# Exploring a nanobody's interface with an Hpt domain protein

The target was an Hpt domain-containing protein from Cognatishimia, possibly a single domain of it: MMQGTEADKSAILQAGLAKIRERFISSIDGRIEEFCALLERLENPETEESACLDIRAEAHKLHGICGSVGFPRMGALAAQLEQHIDSLVAGPRPLNTDFVDELLNTLMDEMEQSLDGAA

The starting binder was a nanobody: QVQLQESGGGLVQAGGSLKLSCTASGLISSIKSMGWFRQIARKKREFVASIKSVTGGTNYLDSVKGRFIISRDDAKNTLYLQMNSLKPEDTAVYYCAARLKYGKKMTVETVDYWGQGTQVTVSS

Computed backbone of the complex, before any changes:
């Protein structure tokens, strides 16, 4: 029946989105490891500013992905972190990175919760 | 609500070795790093070594690098400190420590939970 063609297209789209979502979830542990390394760099005055910029870049990538794979809270936290770092690096030196640390920890906790799959 | 219990302290001659253990219980899935501090009599607690849960990254007090090895057995929820080439100045109460946040160096101010301590005495 011709009605099956529209149901088939919807099922194919949902299967494609499910695959993208699964790949994203499988990437979370690696992203947490990268953020952990960046937090270590954030503690060192010699690497603090470059760490902020690298955190911003990773947060930007997360924000770009999260909307399409159904993680709106994670996306909002990533956007907030990016916006905070933009404001921070535009301001005076030395950088006060306490809120970067706090926001990133909050984002990483949200990332961990996405792995649990618990409801 | 993490509980930490140290063991393995004792008396050892200079040049000797000891292995400390710290067993964690309670909400252990929330621990992001663990470490060891020590307190020499009448001095403040000082950092000795740490290990991060996710990366396995370690950090050491300069004076113990190459002599002390921190490690973890996740199946037993146990942190270890292998102390080799011990010196009289290593004499202290050793404390297990845990942090529930990612990042930042483990310091007395950033530790969330402490053990009760185990005495290590190195005779000359």
């Amino acid at each position: 029946m011709m009605q099956g063609t529209e149901a088939d297209k919807s099922a194919i789209l949902q299967a494609g989105l499910a695959k993208i979502r699964e790949r994203f979830i499988s990437s979370i542990d690696g992203r947490i490891e990268e953020f952990c390394a960046l937090l270590e760099r954030l503690e060192n005055p010699e690497t603090e500013e470059s760490a902020c910029l690298d955190i911003r870049a990773e947060a930007h990538k997360l924000h770009g992905i999260c909307g399409s794979v159904g993680f709106p809270r994670m996306g909002a936290l990533a956007a907030q972190l990016e916006q905070h770092i933009d404001s921070l690096v535009a301001g005076p030196r030395p950088l006060n990175t306490d809120f970067v640390d706090e926001l990133l920890n909050t984002l990483m906790d949200e990332m961990e919760q996405s792995l649990d799959g618990a409801a | 609500q993490v509980q930490l219990q140290e063991s393995g302290g004792g008396l050892v001659q200079a040049g000797g070795s000891l292995k400390l253990s710290c067993t964690a219980s309670g909400l252990i899935s929330s621990i992001k790093s663990m470490g060891w501090f020590r307190q020499i009599a009448r001095k403040k607690r000082e950092f000795v070594a740490s290990i991060k849960s996710v990366t396995g990254g370690t950090n050491y007090l300069d004076s113990v690098k190459g002599r002390f090895i921190i490690s973890r057995d996740d199946a037993k929820n146990t942190l270890y400190l292998q102390m080799n080439s011990l010196k009289p100045e290593d004499t202290a109460v050793y404390y297990c420590a845990a942090r529930l946040k990612y990042g930042k160096k483990m310091t007395v101010e950033t530790v969330d939970y402490w053990g009760q301590g185990t005495q290590v005495t190195v005779s000359s």

The site was a helical, strongly acidic surface, where the target's D29, E33, E40, E43, D101, D109 and E112 accompanied the less polar I32, C36, L39 and M108. Numbering is sequential along each chain, with no antibody scheme.

Initially, the binder's K32 in CDR1 formed a salt bridge with target E112. In CDR2, K52 paired with target E40, while V54 and T55 rested on target C36. CDR3 contributed Y102, K104 and K105.

All structures and outcomes here came from computational prediction, with no assay behind them. Each mutant was built on and compared with the best design so far, the incumbent.

## 1. Y102F+G103R

Following Y102F+G103R, the complex was predicted to be more stable, and the mutant became the incumbent. In CDR3, F102 gave up tyrosine's hydrogen bond to target E112 but still lay against I32 and M108 and kept its backbone hydrogen bond to N105. Where glycine had only grazed the target, R103 formed a salt bridge with its D101.

The pose shifted too: binder K52 gained a bridge to target E33, and binder K105 lost its backbone bond to target E43. Neither substitution could be credited alone.

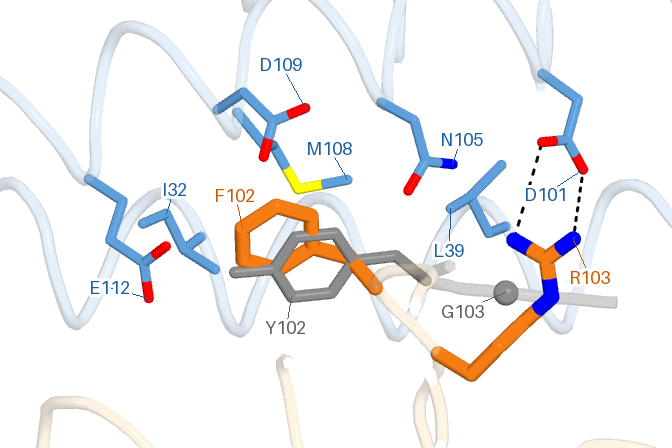
Y102F+G103R, with old side chains in gray, new ones in orange and target residues, including I32, D101, M108 and E112, in blue. The close-ups each come from a single predicted structure, whose polar contacts are dashed; the text goes by what most predictions agree on, which may be fewer bonds.

## 2. G57K

The predicted affinity of G57K came out ahead of the incumbent's, and the substitution was kept. Neither residue at this CDR2 position touched the target consistently, so direct contacts did not explain the gain. Longer-range attraction to the acidic surface may have helped.

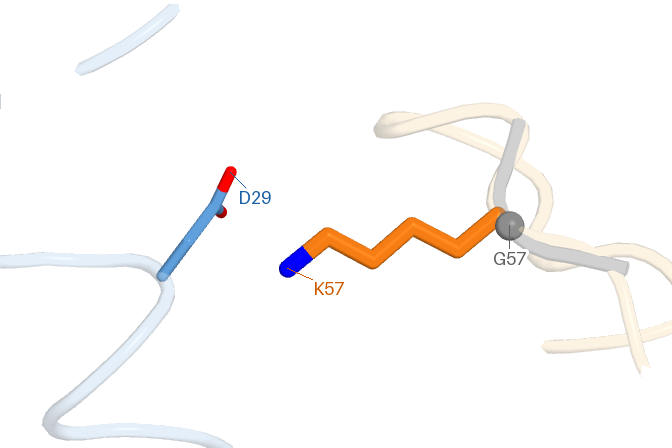
G57K with target D29.

## 3. T55V+F102L+K104L

With T55V+F102L+K104L, the complex was expected to form far less readily, and the incumbent stayed. T55 had rested on target D29, F102 on the patch around I32 and M108, and K104 on C36, A37 and E40. The mutant could not be placed reliably, leaving its contacts unknown. It had shed a hydroxyl, an aromatic ring and a positive charge together, and any of these could have mattered.

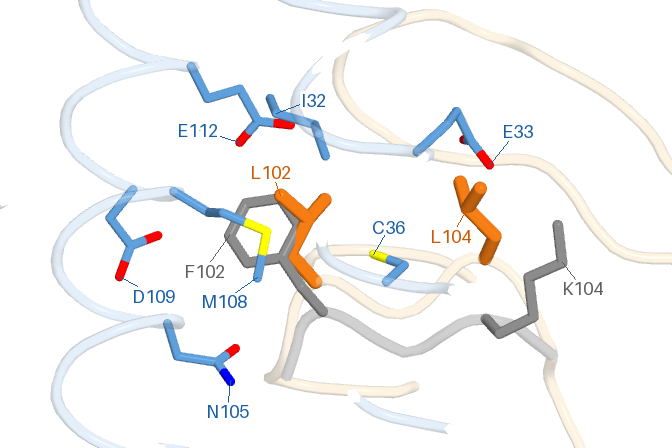
F102L and K104L, laid onto the earlier pose, with target I32, C36 and M108.

## 4. K52R+K104A

After K52R+K104A, the modelled complex was less stable, so the pair was set aside. R52 retained the salt bridge to target E33 and added packing against E33 and C36, while binder T55 and K57 also reached E33. The short A104 still touched target E40 but lost C36 and A37. Removing that lysine's reach and charge may have outweighed the new CDR2 contacts in this background.

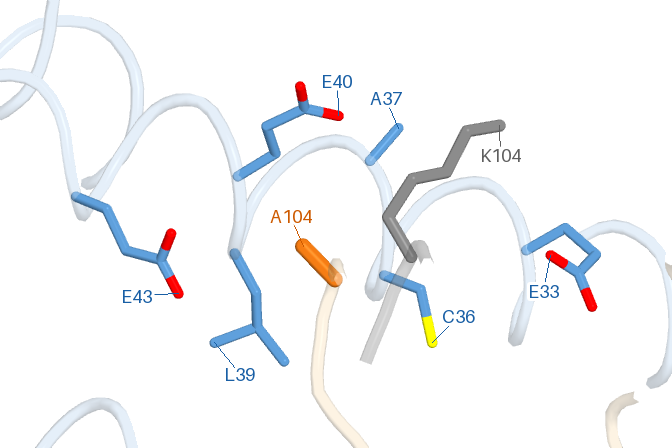
K104A with target C36, A37 and E40.

## 5. T55L+K101R+K104R

In computed affinity, T55L+K101R+K104R fell far behind the incumbent and was dropped. Where K101 had made only glancing contact, R101 bridged to target D101 and E102. R104 added a bridge to target E40, and L55 sat on target D29 as threonine had. These contacts did not account for the loss, although replacing a small polar residue at 55 or accommodating bulkier arginines might have carried a cost.

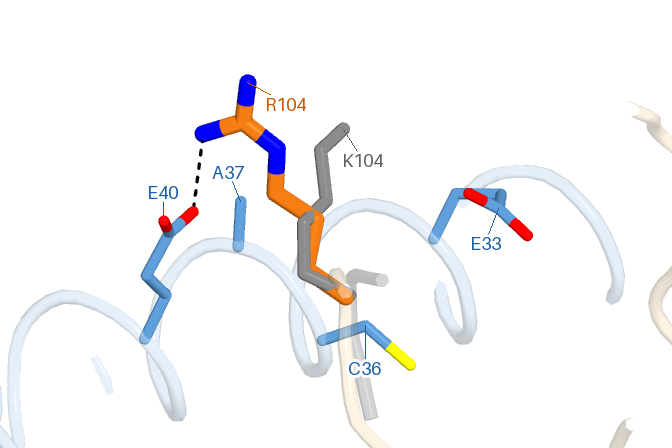
K104R with target C36, A37 and E40.

## 6. T55S+R103I

A binder carrying T55S+R103I was predicted to form its complex far less readily and was not kept. No dependable pose emerged. Isoleucine could not reproduce R103's salt bridge to target D101, and serine lacked the methyl group of T55, which had leaned on target D29. Either loss might have contributed.

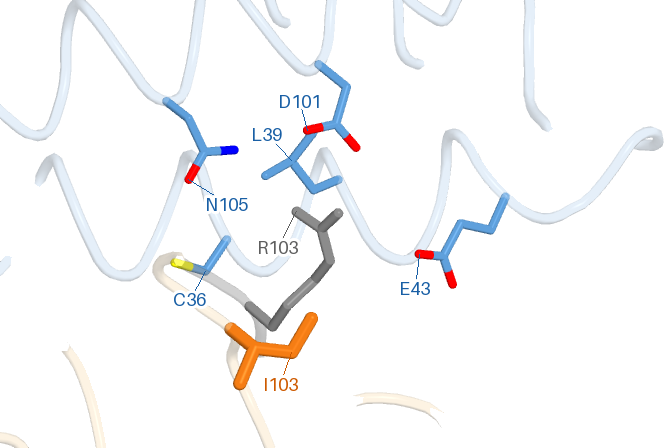
R103I, laid onto the earlier pose, with target L39, D101 and N105.

## 7. K52R+R99N+K104A

Following K52R+R99N+K104A, the computed complex was more stable, and all three substitutions were carried forward. As in mutant 4, R52 lay against target E33 and C36, A104 touched only E40, and binder T55 gained a hydrogen bond to E33. Here T55 also reached target I32, while binder R103 lost its bridge to D101.

The only sequence difference from mutant 4 was R99N, so this CDR3 substitution turned a loss into a gain in that background. Neither residue at 99 made lasting target contact, which suggested an indirect effect, perhaps on loop shape.

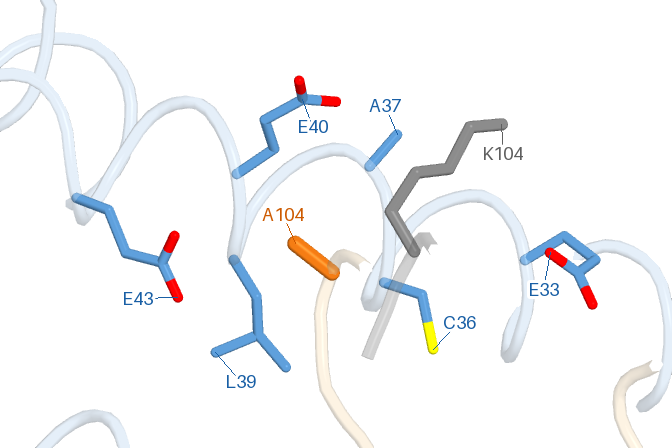
K104A with target E33, C36, A37 and E40.

## 8. V54W+K101H

The predicted affinity of V54W+K101H came out far behind, leaving the incumbent in place. V54 had fitted against target I32 and E112, whereas tryptophan touched I32, E33 and C36 and hydrogen-bonded to E33. Its CDR2 neighbours R52, T55 and K57 all lost packing, suggesting that the large ring crowded the loop. Meanwhile, H101 merely brushed target N105, giving up the bridge to target D101 that K101 made in the incumbent.

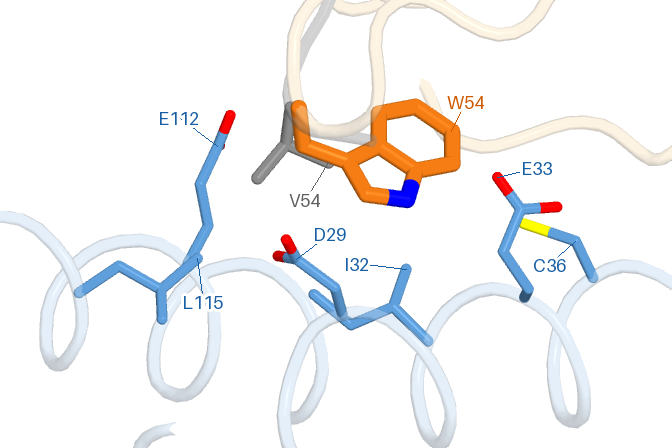
V54W with target I32, E33, C36 and E112.

## 9. K57I+F102Y

With K57I+F102Y, the complex was expected to form far less readily, and the mutant was discarded. I57 still touched target E33 but had no charge to complement it. Y102 regained the hydrogen bond to target E112 while losing packing against N105, D109 and E112. As in mutant 1, the design with phenylalanine fared better, though neither comparison isolated that position.

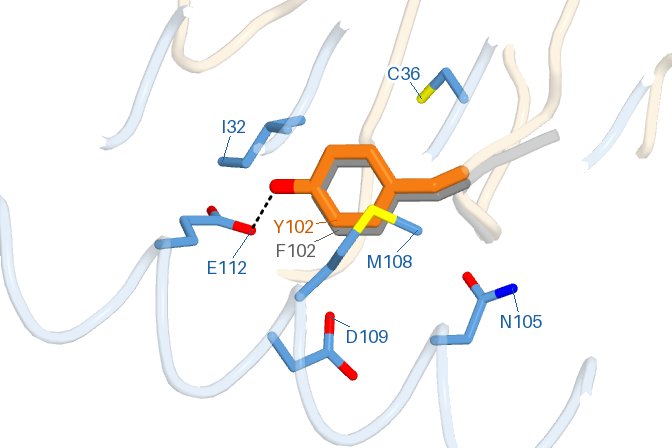
F102Y with target I32, M108, D109 and E112.

## 10. I28T

After I28T, the modelled complex was about as stable as before, and the incumbent was retained. Neither isoleucine nor threonine at this CDR1 position made steady target contact, which probably explained why the added polarity mattered so little.

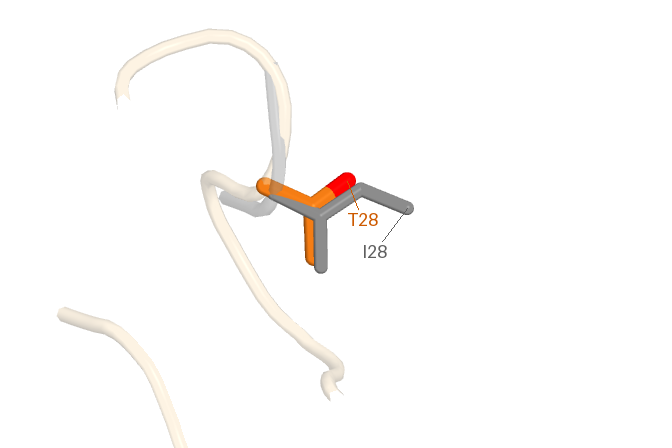
I28T, with no target residue near enough to be drawn.

## 11. T55I+F102W

Set against the incumbent, T55I+F102W came out behind in predicted affinity and was dropped. I55 preserved packing on target D29 and I32 but lost threonine's contact and hydrogen bond with E33. W102 occupied much the same patch as phenylalanine, exchanging packing on target D109 for a hydrogen bond. The missing hydroxyl, the larger ring or both could have been responsible.

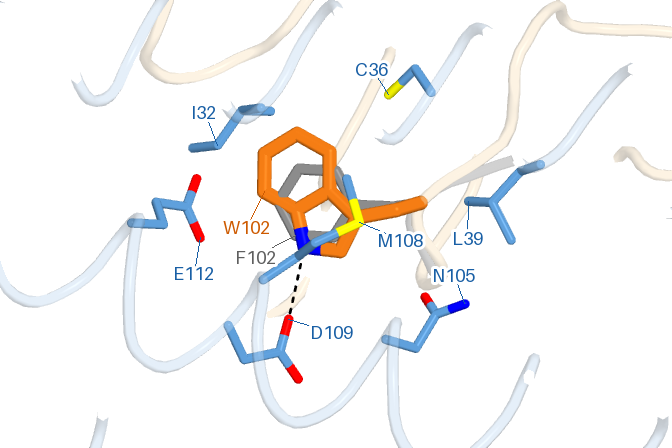
F102W with target I32, C36, M108 and D109.

## 12. K57R

With K57R, the complex was predicted to form less readily, so lysine stayed. Arginine kept the packing against target E33 and added a salt bridge, but binder T55 lost contact with target I32. Since binder R52 and T55 already engaged E33, another partner may have offered little while disturbing the fit of CDR2.

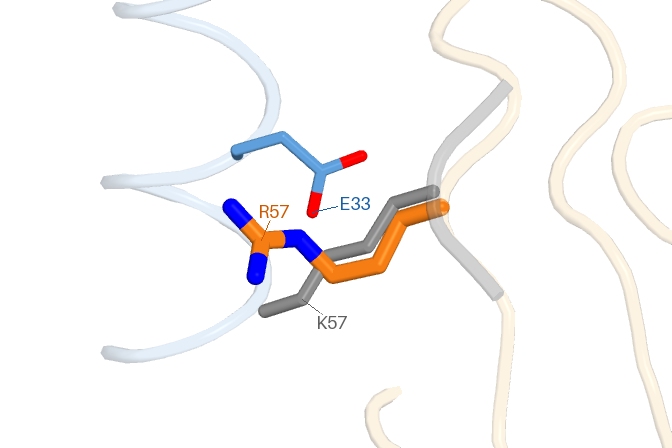
K57R with target E33.

## 13. F102L

Following F102L, the complex was predicted to be far less stable, and phenylalanine was retained. F102 had contacted target I32, C36, N105, M108, D109 and E112, whereas the leucine mutant yielded no trustworthy pose. Hydrophobicity alone was apparently insufficient, and the patch seemed to need a broad, flat ring. The same substitution may have explained much of mutant 3's decline.

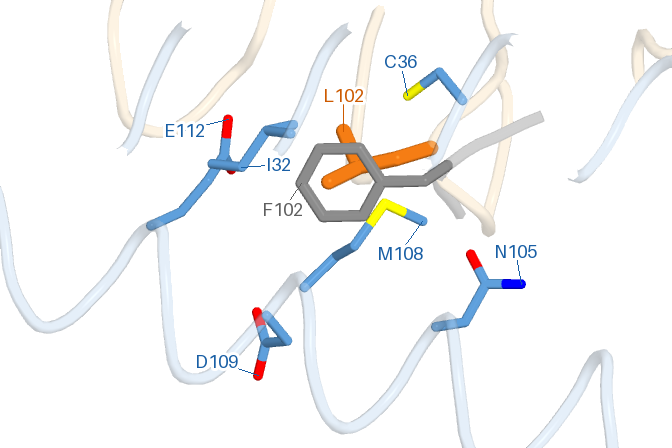
F102L with target I32, C36, N105 and M108.

## 14. V54A+K101S+K105R

The computed affinity of V54A+K101S+K105R trailed far behind, and the incumbent held. A54 only skimmed the surface, losing valine's packing on target I32 and E112. S101 gave up the salt bridge to target D101, and R105 paired with target E43 where lysine had paired with E40. Together with mutant 8, this suggested a preference for a medium-sized residue at 54, although both mutants also replaced K101.

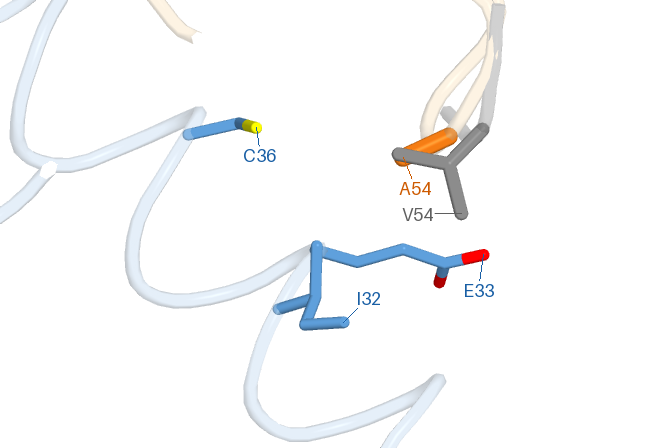
V54A, with the old binder laid onto the new pose, beside target I32, E33 and C36.

## 15. S29R+S33L+T110D

With S29R+S33L+T110D, the complex was expected to form more readily, and the mutant became the incumbent. CDR1 positions 29 and 33 had no sustained target contact before or after. In CDR3, T110 had none either, and D110 brought a negative charge near target E43, normally an unfavorable arrangement.

Elsewhere, binder R103 recovered its bridge to target D101, while binder K101 let go of D101 and N105. The substituted residues' own contacts did not explain the gain, which may have come from a rearranged CDR3.

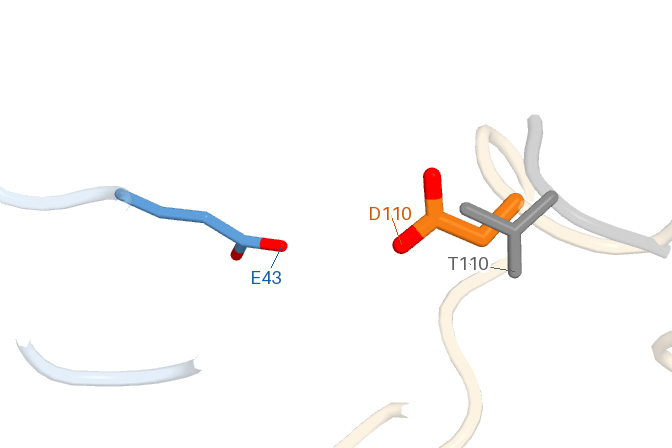
T110D with target E43.

## The resulting design

Mutant 15 was the best overall, with predicted binding far better than the starting nanobody's. It carried S29R+S33L+K52R+G57K+R99N+Y102F+G103R+K104A+T110D, and its interface was modelled with confidence.

Final sequence: QVQLQESGGGLVQAGGSLKLSCTASGLIRSIKLMGWFRQIARKKREFVASIRSVTGKTNYLDSVKGRFIISRDDAKNTLYLQMNSLKPEDTAVYYCAANLKFRAKMTVEDVDYWGQGTQVTVSS

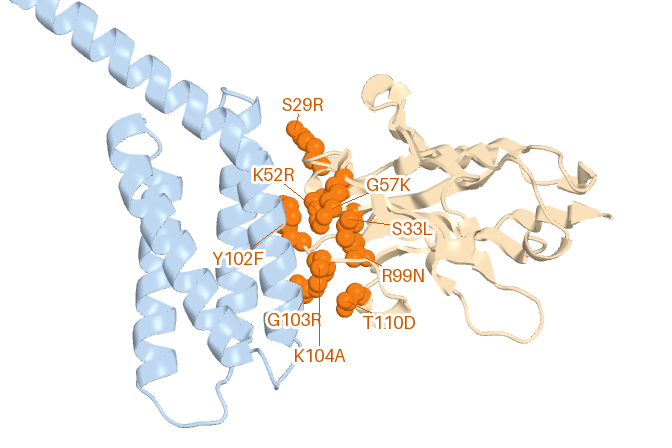
The final complex, with the target in pale blue, the binder in pale orange and side chains that differ from the start as orange spheres.

## What this target wants from a binder

The predictions favored phenylalanine at binder position 102, lying against target I32, C36 and M108 with a backbone hydrogen bond to N105. Leucine alone caused a large predicted loss, and designs with tyrosine or tryptophan also fared worse, though alongside other substitutions.

In CDR2, the favored designs kept a compact V54 against target I32 and E112, and T55, which could both pack and hydrogen-bond to target E33. Every mutant that altered either lost ground, but neither was varied alone.

Around this core, the predictions favored positive side chains facing the target's acids: K32 with D109 and E112, R52 and K57 with E33, R103 with D101, and K105 with E40. The combination of R52 and a small A104 paid off only with N99, so positions outside the interface also deserved attention.

The predictions argued against losing the ring at 102 and, less directly, against resizing 54 or removing the charge at 57 or 103. They also discouraged collecting salt bridges for their own sake: arginine at 57 added one, yet predicted binding weakened.